The target was an RNA 2',3'-cyclic phosphodiesterase from a Gammaproteobacteria bacterium, and the binder was a nanobody (VHH).

Target sequence: MSSDNTTRLFFALWPDPATRKRLTALQHTFSGQPGRFNHPHDLHTTLVFLGPVEAERMECVIAAAERVSPHPFSLLLDRCETWKKPRILCCTPATTPPPLTQLVTELEKALSGCGFEPEKRRYTPHVTLARKVQAEAGGQLAQPFSWQVEGFVLAGSGGQGPGPRYRILKKWRADS

Starting nanobody: EVQLVESGGGLVQAGGSLRLSCVASGITSGLDNMAWYRQPPGNERDWVATISDLIISYADSVKGRFTVSRDNAKNTLYLQMNSLEPEDTATYYCWDVDRKIWGQGTLVTVSS

In silico complex, binder last:
Amino acid sequence: MSSDNTTRLFFALWPDPATRKRLTALQHTFSGQPGRFNHPHDLHTTLVFLGPVEAERMECVIAAAERVSPHPFSLLLDRCETWKKPRILCCTPATTPPPLTQLVTELEKALSGCGFEPEKRRYTPHVTLARKVQAEAGGQLAQPFSWQVEGFVLAGSGGQGPGPRYRILKKWRADS
Amino acid sequence: EVQLVESGGGLVQAGGSLRLSCVASGITSGLDNMAWYRQPPGNERDWVATISDLIISYADSVKGRFTVSRDNAKNTLYLQMNSLEPEDTATYYCWDVDRKIWGQGTLVTVSS
């Protein structure tokens, strides 16, 4: 099997325009610090990372996602913090809503039928604002904001150059 | 033309306090995203604190000792520095994040 026949895939929550605007404003606050800031249209919260996926496995991945029935929920983002080991600046929620935990668990269970092992580490939702950071920036937001989550997406790597690096391949709505 | 001018630096003994000011001229809309950096002798510029309408954030090395604030009626950014340590010795710069403008710096020397 050729390595050129794979696409790096992940399931994610993708912000609506209003949420993206708030996240972009946070990126601006820290833009004078060393680091590589994600493109605003690449901002997301990962649910399940799949890594390189061969084209013949794509139908199984999509079919697995079709079996998941997400519920709508609000994700309250209330702080920024730096995670030193991966060297990222991120925006995080105070608590993980139970519907979000359930969504990740259901996705992982369905995907195990396609040969993808569940993540062993505890799921910690976050939005990466910048990578390769050196400073220990962070703090409580003066005005926490809610991201109204109404579904999830399958996204893949695709972009080169200064534009977005990810493209949305398929979407699933919570109110189906 | 927008300019940032820092003041308030000087020589102080360890345990002392200083208040730095950064006055912006040539602006009409007030200050928003502002930061303080410092450059210790022989070292690179290090981030100290950031203030915006969204968040106030401090480097771990200064948390609890330094307080950033601003007065938009005077277009002035402040840094209150308490419990100063010799390691705080540096030239302190203000940075306007949106306009990408540095001030000229003010020297703070903390003697043991």
């Amino acid at each position: 099997m050729s390595s050129d026949n794979t696409t790096r895939l992940f399931f994610a929550l993708w912000p609506d325009p209003a949420t993206r605007k708030r996240l972009t404003a946070l990126q601006h606050t820290f833009s004078g610090q060393p680091g590589r800031f994600n493109h605003p249209h690449d901002l997301h919260t990962t649910l399940v990372f799949l890594g390189p996926v061969e084209a013949e496995r794509m139908e199984c991945v999509i079919a697995a996602a079709e079996r998941v029935s997400p519920h709508p929920f609000s994700l309250l983002l209330d702080r920024c913090e730096t995670w030193k080991k991966p060297r990222i600046l991120c925006c995080t929620p105070a608590t993980t809503p139970p519907p979000l935990t359930q969504l990740v668990t259901e996705l992982e269970k369905a995907l195990s039928g396609c040969g993808f092992e569940p993540e062993k580490r505890r799921y910690t939702p976050h939005v990466t604002l910048a990578r390769k950071v050196q400073a220990e920036a962070g703090g409580q937001l003066a005005q926490p904001f809610s991201w109204q989550v109404e579904g999830f997406v399958l996204a893949g790597s695709g972009g080169q150059g200064p534009g977005p690096r990810y493209r949305i391949l398929k979407k699933w709505r919570a109110d189906s | 033309e927008v300019q940032l001018v820092e003041s308030g630096g000087g020589l102080v003994q360890a345990g002392g306090s200083l208040r730095l000011s950064c006055v912006a001229s040539g602006i009409t809309s007030g200050l928003d995203n502002m930061a303080w950096y410092r450059q210790p002798p022989g070292n690179e510029r290090d981030w100290v604190a950031t203030i915006s309408d969204l968040i106030i954030s401090y480097a771990d090395s200064v948390k609890g000792r330094f307080t950033v604030s601003r007065d938009n009626a005077k277009n002035t950014l402040y840094l209150q520095m308490n419990s100063l340590e010799p390691e705080d010795t540096a030239t302190y710069y203000c940075w306007d994040v949106d306009r990408k403008i540095w001030g000229q710096g003010t020297l703070v020397t903390v003697s043991s």

The site comprised a helical stretch of the target from Arg22 to Phe30, the adjoining Gly32 and Gln33, a loop from Ala135 to Gln143, and Phe145 on a strand. Numbering is sequential along each chain, without an antibody scheme. All structures and outcomes were computed predictions, and none was measured. Each design mutated the best nanobody so far, called the parent sequence, and was compared with it.

## Design 1: Ile55Thr

Ile55Thr placed a smaller, more polar residue in CDR2 of the starting nanobody, which had no reliable pose from which to read contacts. The design came out behind in the prediction and was dropped. Its pose was also uncertain, leaving the cause unexplained.

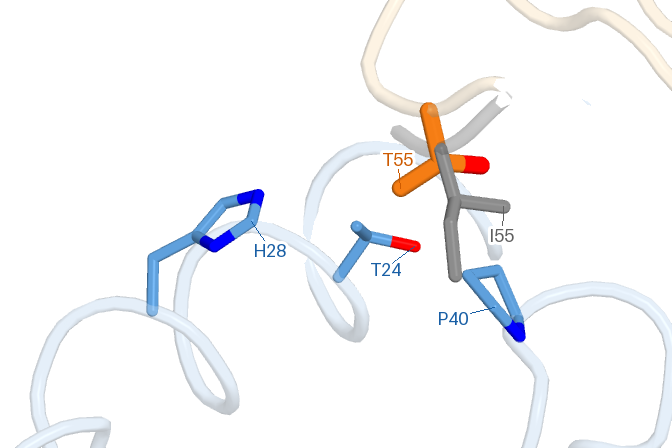
Ile55Thr with target Thr24, His28 and Pro40; close-ups show the old side chain gray, the new one orange and target residues blue. Throughout, dashed lines are the polar contacts of just the one model drawn; the text follows the consensus of the predictions, so the two can differ.

## Design 2: Leu54Pro and Ala59Gln

Leu54Pro and Ala59Gln changed CDR2 residues that had no established contacts. The pair underperformed in silico and was discarded. Proline restricts the backbone and removes its hydrogen-bond donor, but with the pose still unresolved, neither mutation could be singled out.

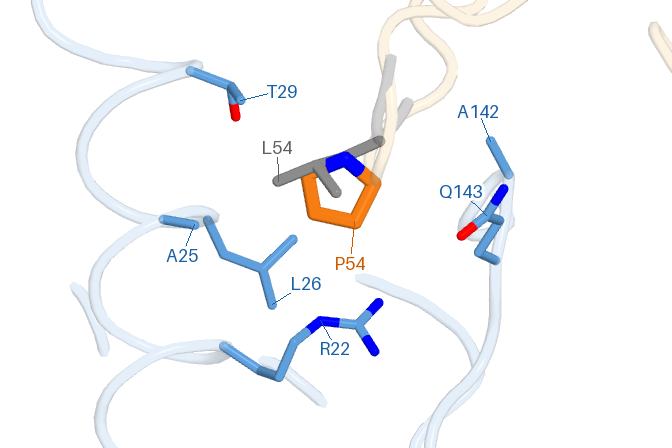
Leu54Pro with target Arg22, Ala25, Leu26 and Ala142.

## Design 3: Leu54Met and Ile56Thr

Leu54Met and Ile56Thr also altered CDR2 residues with no known partners. This design was predicted to bind more tightly and became the parent sequence. A credible pose emerged, with Met54 resting against target Ala25, Leu26 and Phe145 and forming a backbone-to-backbone hydrogen bond with Ala142. Thr56 only grazed target Gly138 and Gly139. Flexible methionine plausibly suited the hydrophobic patch, although either mutation could have contributed.

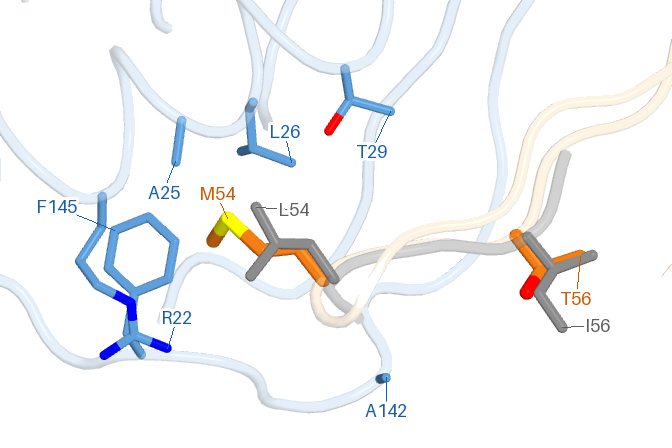
Leu54Met and Ile56Thr with target Ala25, Leu26, Ala142 and Phe145.

## Design 4: Ser52Leu

Ser52Leu replaced a CDR2 serine that touched and hydrogen-bonded to target Thr29. The mutation was expected to reduce affinity sharply and was rejected. No dependable pose remained, probably because leucine lacked the hydroxyl and crowded the helix.

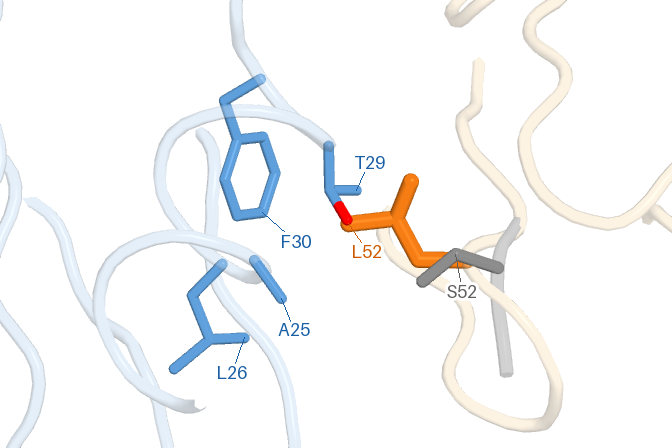
Ser52Leu with target Ala25, Leu26, Thr29 and Phe30.

## Design 5: Val97Ile

Val97Ile lengthened a CDR3 side chain that lay against target His28. It outperformed the parent sequence in silico and was carried forward. Ile97 kept that contact, while binder Asn33 gained a hydrogen bond to target Thr29. The extra carbon may have improved the fit against the histidine ring.

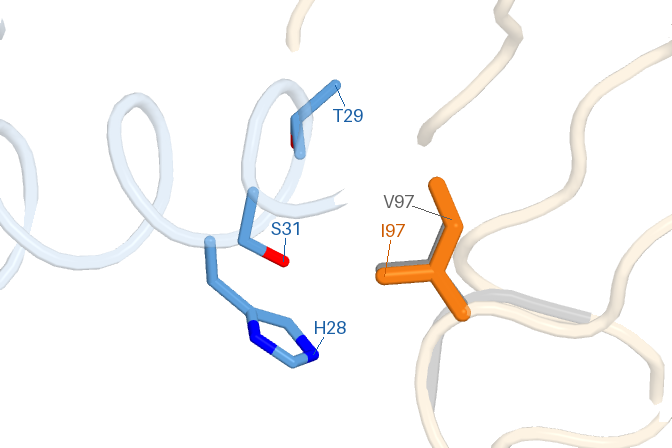
Val97Ile with target His28, Thr29 and Ser31.

## Design 6: Asn33Val and Asp53Ser

Asn33Val removed a CDR1 amide that contacted target His28 and hydrogen-bonded to Thr29, while Asp53Ser changed a CDR2 residue that brushed Ala142. The pair came out ahead in the prediction, and both were kept. Val33 packed against Thr29, and Ser53 remained marginal. Compact nonpolar packing may have outweighed the lost hydrogen bond, though this comparison could not separate the mutations.

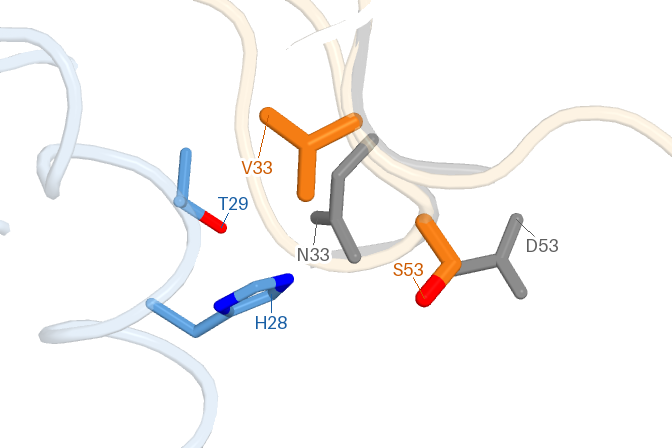
Asn33Val and Asp53Ser with target His28 and Thr29.

## Design 7: Val33Asp and Ser57Ile

Val33Asp put a charge against target Thr29. Ser57Ile replaced a CDR2 serine that touched target Phe30 and Gly138 and hydrogen-bonded to the latter's backbone. The design was predicted to bind far more weakly and was set aside.

Asp33 scarcely reached Thr29, and Ile57 spread along the target loop without the hydrogen bond. Binder Tyr37 gained backbone partners in target Gly32 and Gln33, but binder Ser52 and Ile55 lost interactions with Thr29, and Met54 left Arg22. Either mutation might have loosened the hold on the helix.

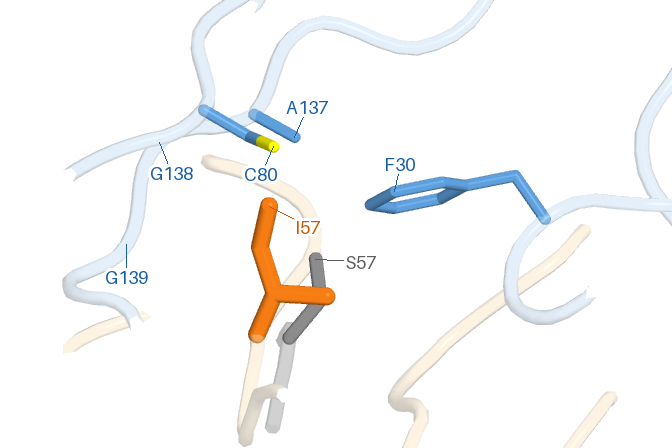
Ser57Ile with target Phe30, Ala137, Gly138 and Gly139.

## Design 8: Val33Thr and Met54Tyr

Val33Thr added a hydroxyl beside target Thr29, and Met54Tyr replaced the side chain lying on target Arg22, Ala25 and Leu26. The design fell far behind in the prediction and was abandoned. It had no trustworthy pose. A rigid ring may have fitted poorly in methionine's place, but Thr33 could also have been responsible.

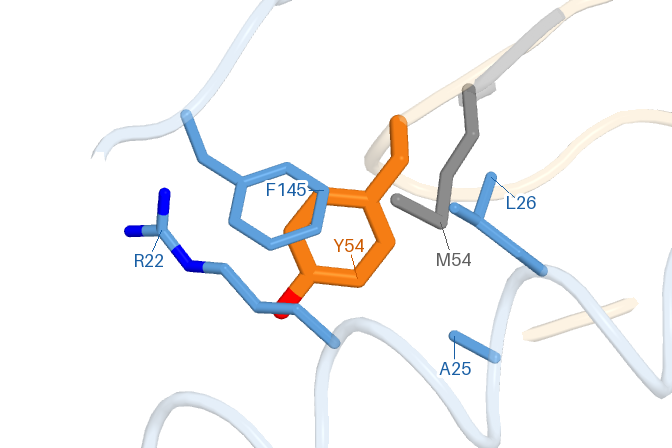
Met54Tyr with target Arg22, Ala25, Leu26 and Phe145.

## Design 9: Ile55Val and Asp98Tyr

Ile55Val shortened a residue touching target Leu26, Thr29, Phe30, Cys80 and Gly139 through Leu141. Asp98Tyr replaced a CDR3 residue hydrogen-bonded to target His28. Together they were expected to reduce affinity, so the parent sequence stood. Val55 retained only Thr29, Phe30 and Leu141, and Tyr98 leaned on His28 without hydrogen bonding. Either loss could have mattered.

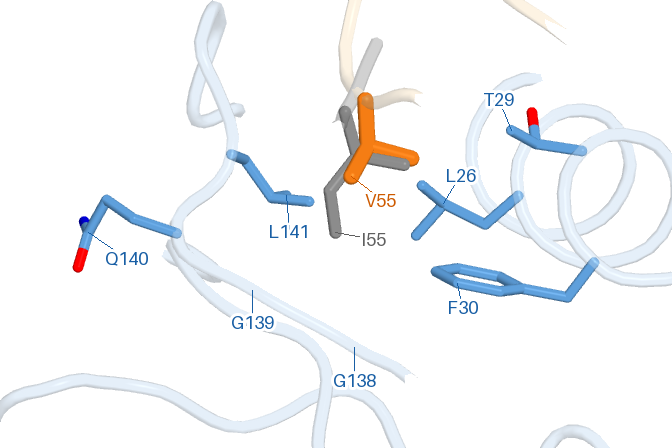
Ile55Val with target Leu26, Thr29, Phe30 and Leu141.

## Design 10: Met54Val

Met54Val changed only the residue that met target Arg22, Ala25 and Leu26 and bonded to the Ala142 backbone. It underperformed heavily in silico and was discarded. The pose became uncertain, suggesting that hydrophobicity was insufficient without methionine's reach and flexibility.

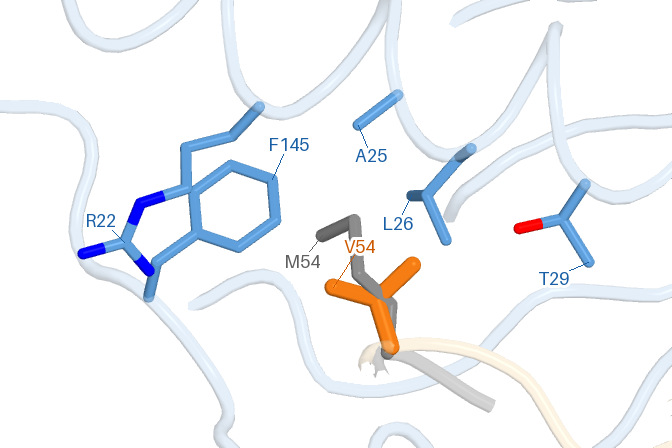
Met54Val with target Arg22, Ala25, Leu26 and Phe145.

## Design 11: Ser29Ala and Val33Phe

In CDR1, Ser29Ala changed a binder residue with no persistent target contact, and Val33Phe enlarged the one touching target Thr29. Predicted binding was much weaker, and neither was kept. No reliable pose was found. Crowding by phenylalanine seemed the likelier cause, though it was not tested alone.

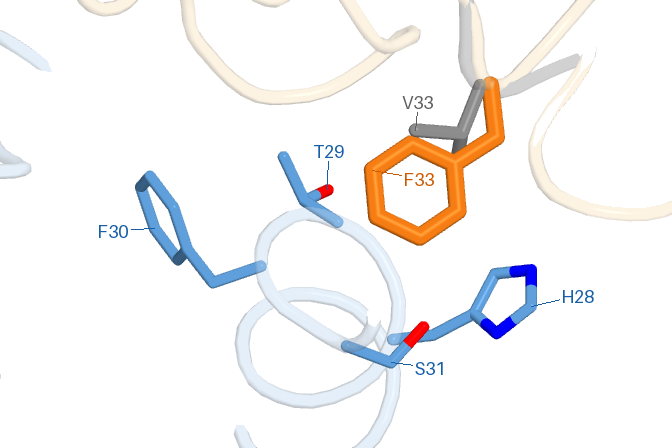
Val33Phe with target His28, Thr29, Phe30 and Ser31.

## Design 12: Ser53Asp

Ser53Asp restored the original residue where serine only skimmed target Ala142. This mutation was expected to enhance affinity and entered the parent sequence. Asp53 formed a salt bridge with target Arg22 and contacted Gln143. Binder Val33 also gained target Ala25, and Met54 gained Gln143.

Charge pairing probably helped, although aspartate had made no such bridge alongside Asn33. The design differed from Design 5 only by Asn33Val, which pointed to valine as the source of the gain in Design 6.

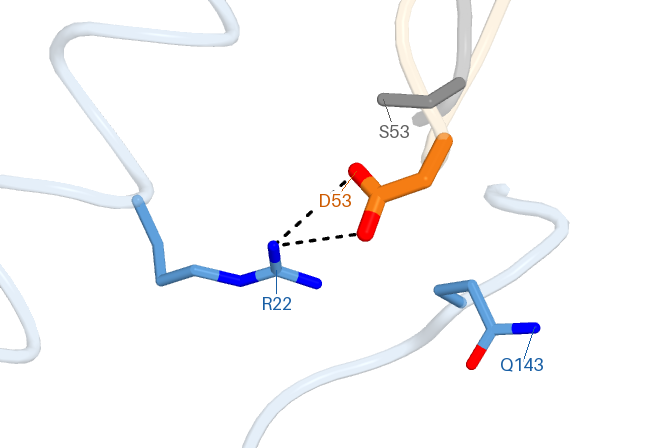
Ser53Asp with target Arg22 and Gln143.

## Design 13: Ile55Val

Ile55Val, now alone, trimmed a side chain touching target Thr29, Phe30, Gly138, Gly139 and Leu141. The design was predicted to bind more weakly and was not retained. Val55 lost both glycines, suggesting that isoleucine's extra length helped span the gap between helix and loop.

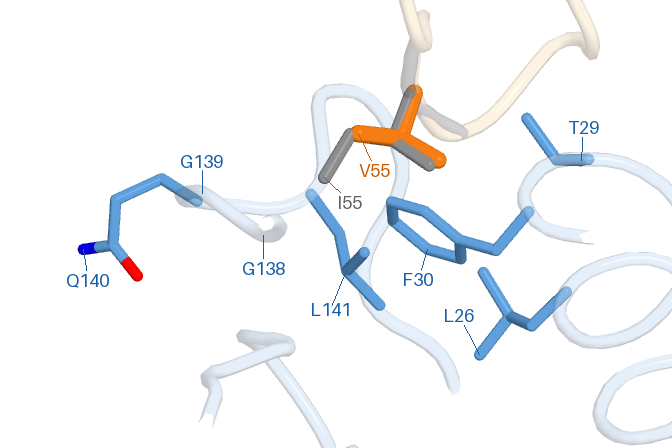
Ile55Val with target Thr29, Phe30, Gly138, Gly139 and Leu141.

## Design 14: Ile55Gln

Ile55Gln introduced an amide between the same target helix and loop residues. It came out behind in the prediction, and isoleucine stayed. Gln55 touched target Leu26, Phe30 and Gly138 and hydrogen-bonded to the Gly139 and Gln140 backbone, but lost Thr29 and Leu141. Binder Ser57 traded its Thr29 packing and Gln33 hydrogen bond for a bond to the Thr29 backbone. The new polar interactions apparently did not repay the lost packing.

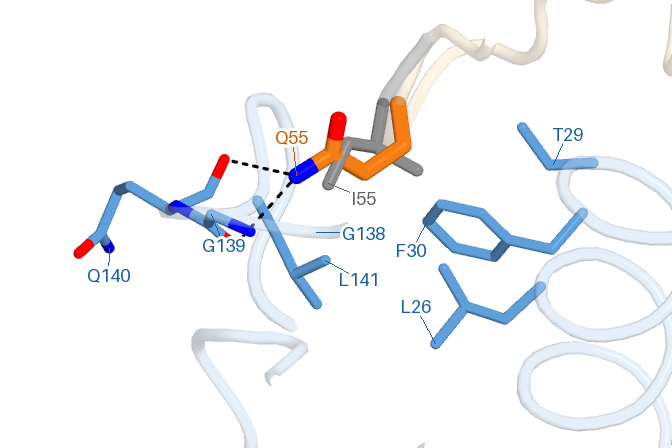
Ile55Gln with target Leu26, Phe30, Gly139 and Gln140.

## Design 15: Val33His and Ile55Thr

Val33His replaced the valine lying against target Ala25 and His28, while Ile55Thr changed the isoleucine between Phe30 and Leu141. The pair was expected to reduce affinity greatly and was dropped. No convincing pose remained. Both mutations made nonpolar contact points more polar, and their effects could not be separated.

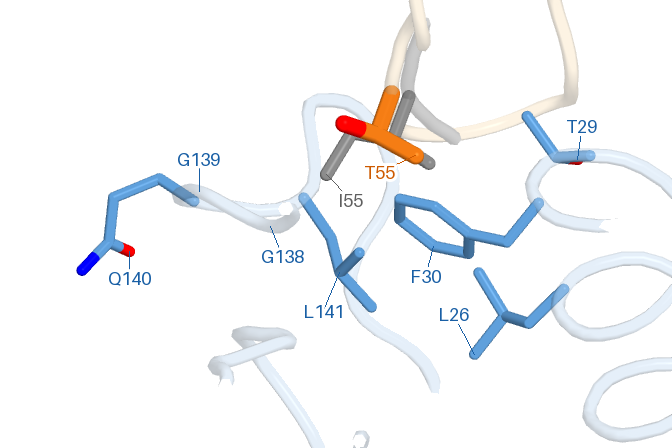
Ile55Thr with target Thr29, Phe30, Gly139 and Leu141.

## Design 16: Tyr58Thr and Ile97Asn

Tyr58Thr changed a CDR2 residue joined to target Gln33 by a backbone hydrogen bond, and Ile97Asn replaced the isoleucine against target His28. The design came out about level in the prediction, leaving the parent sequence in place.

The pose shifted: Thr58 grazed target Glu136 and Gly138, and Asn97 hydrogen-bonded to Ser31. Binder Trp47 moved from target Gly32 to Ala135 and Ala137, and the Asp53 salt bridge disappeared. Gains and losses may have roughly cancelled.

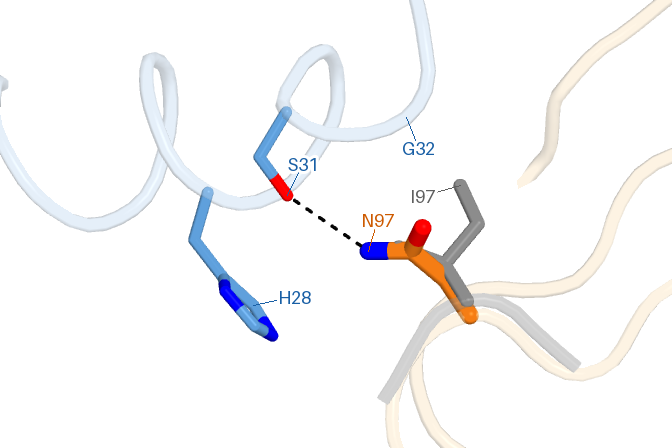
Ile97Asn with target His28, Ser31 and Gly32.

## Design 17: Met54His

Met54His replaced the residue that contacted target Arg22, Ala25, Leu26, Gln143 and Phe145 and bonded to the Ala142 backbone. The design was predicted to bind far more weakly and was rejected. Its pose could not be established. A rigid, polar ring probably could not follow methionine's path across this largely hydrophobic patch.

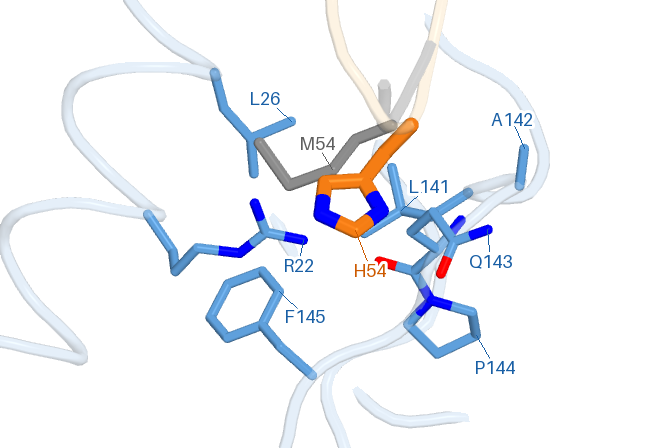
Met54His with target Arg22, Leu26, Ala142, Gln143 and Phe145.

## The best design and the target's preferences

Design 12 was the best overall, carrying Asn33Val, Leu54Met, Ile56Thr and Val97Ile. It came out far ahead of the starting nanobody in the prediction, with a confidently modelled interface.

Final nanobody: EVQLVESGGGLVQAGGSLRLSCVASGITSGLDVMAWYRQPPGNERDWVATISDMITSYADSVKGRFTVSRDNAKNTLYLQMNSLEPEDTATYYCWDIDRKIWGQGTLVTVSS

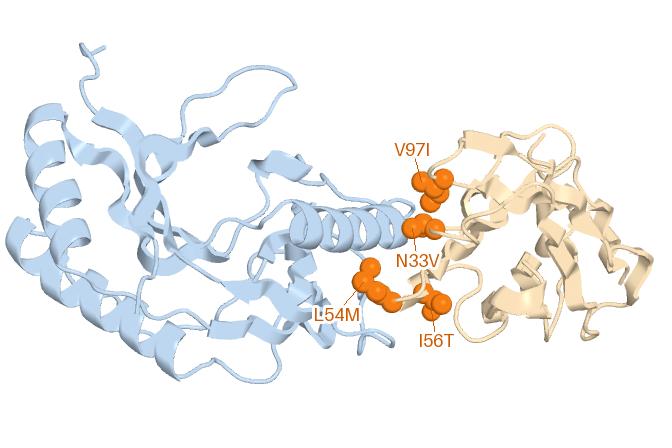
The final complex, with the target pale blue, the binder pale orange and side chains that differ from the start as orange spheres.

The predictions favored an interface carried mainly by CDR2. Binder position 54 preferred flexible methionine against target Ala25, Leu26 and Phe145, with its backbone bonded to Ala142. Position 55 preferred isoleucine, long and nonpolar enough to link target Thr29 and Phe30 with Leu141 and the loop glycines. Around this core, the favored residues were small Ser52, hydrogen-bonded to target Thr29, and acidic Asp53, paired with Arg22.

Compact Val33 and hydrophobic Ile97 covered target His28, although a shifted pose accommodated Asn97 together with Thr58. Binder Thr50 and Ser57 added contact with target Thr29, while framework Trp47, Ser57 and Tyr58 engaged Gln33.

The predictions argued against bulk at position 52, short branched side chains or rings at 54, and shorter or polar residues at 55. Designs with aspartate, threonine, phenylalanine or histidine at 33 also fared poorly, but each carried a second mutation, so that warning was less certain.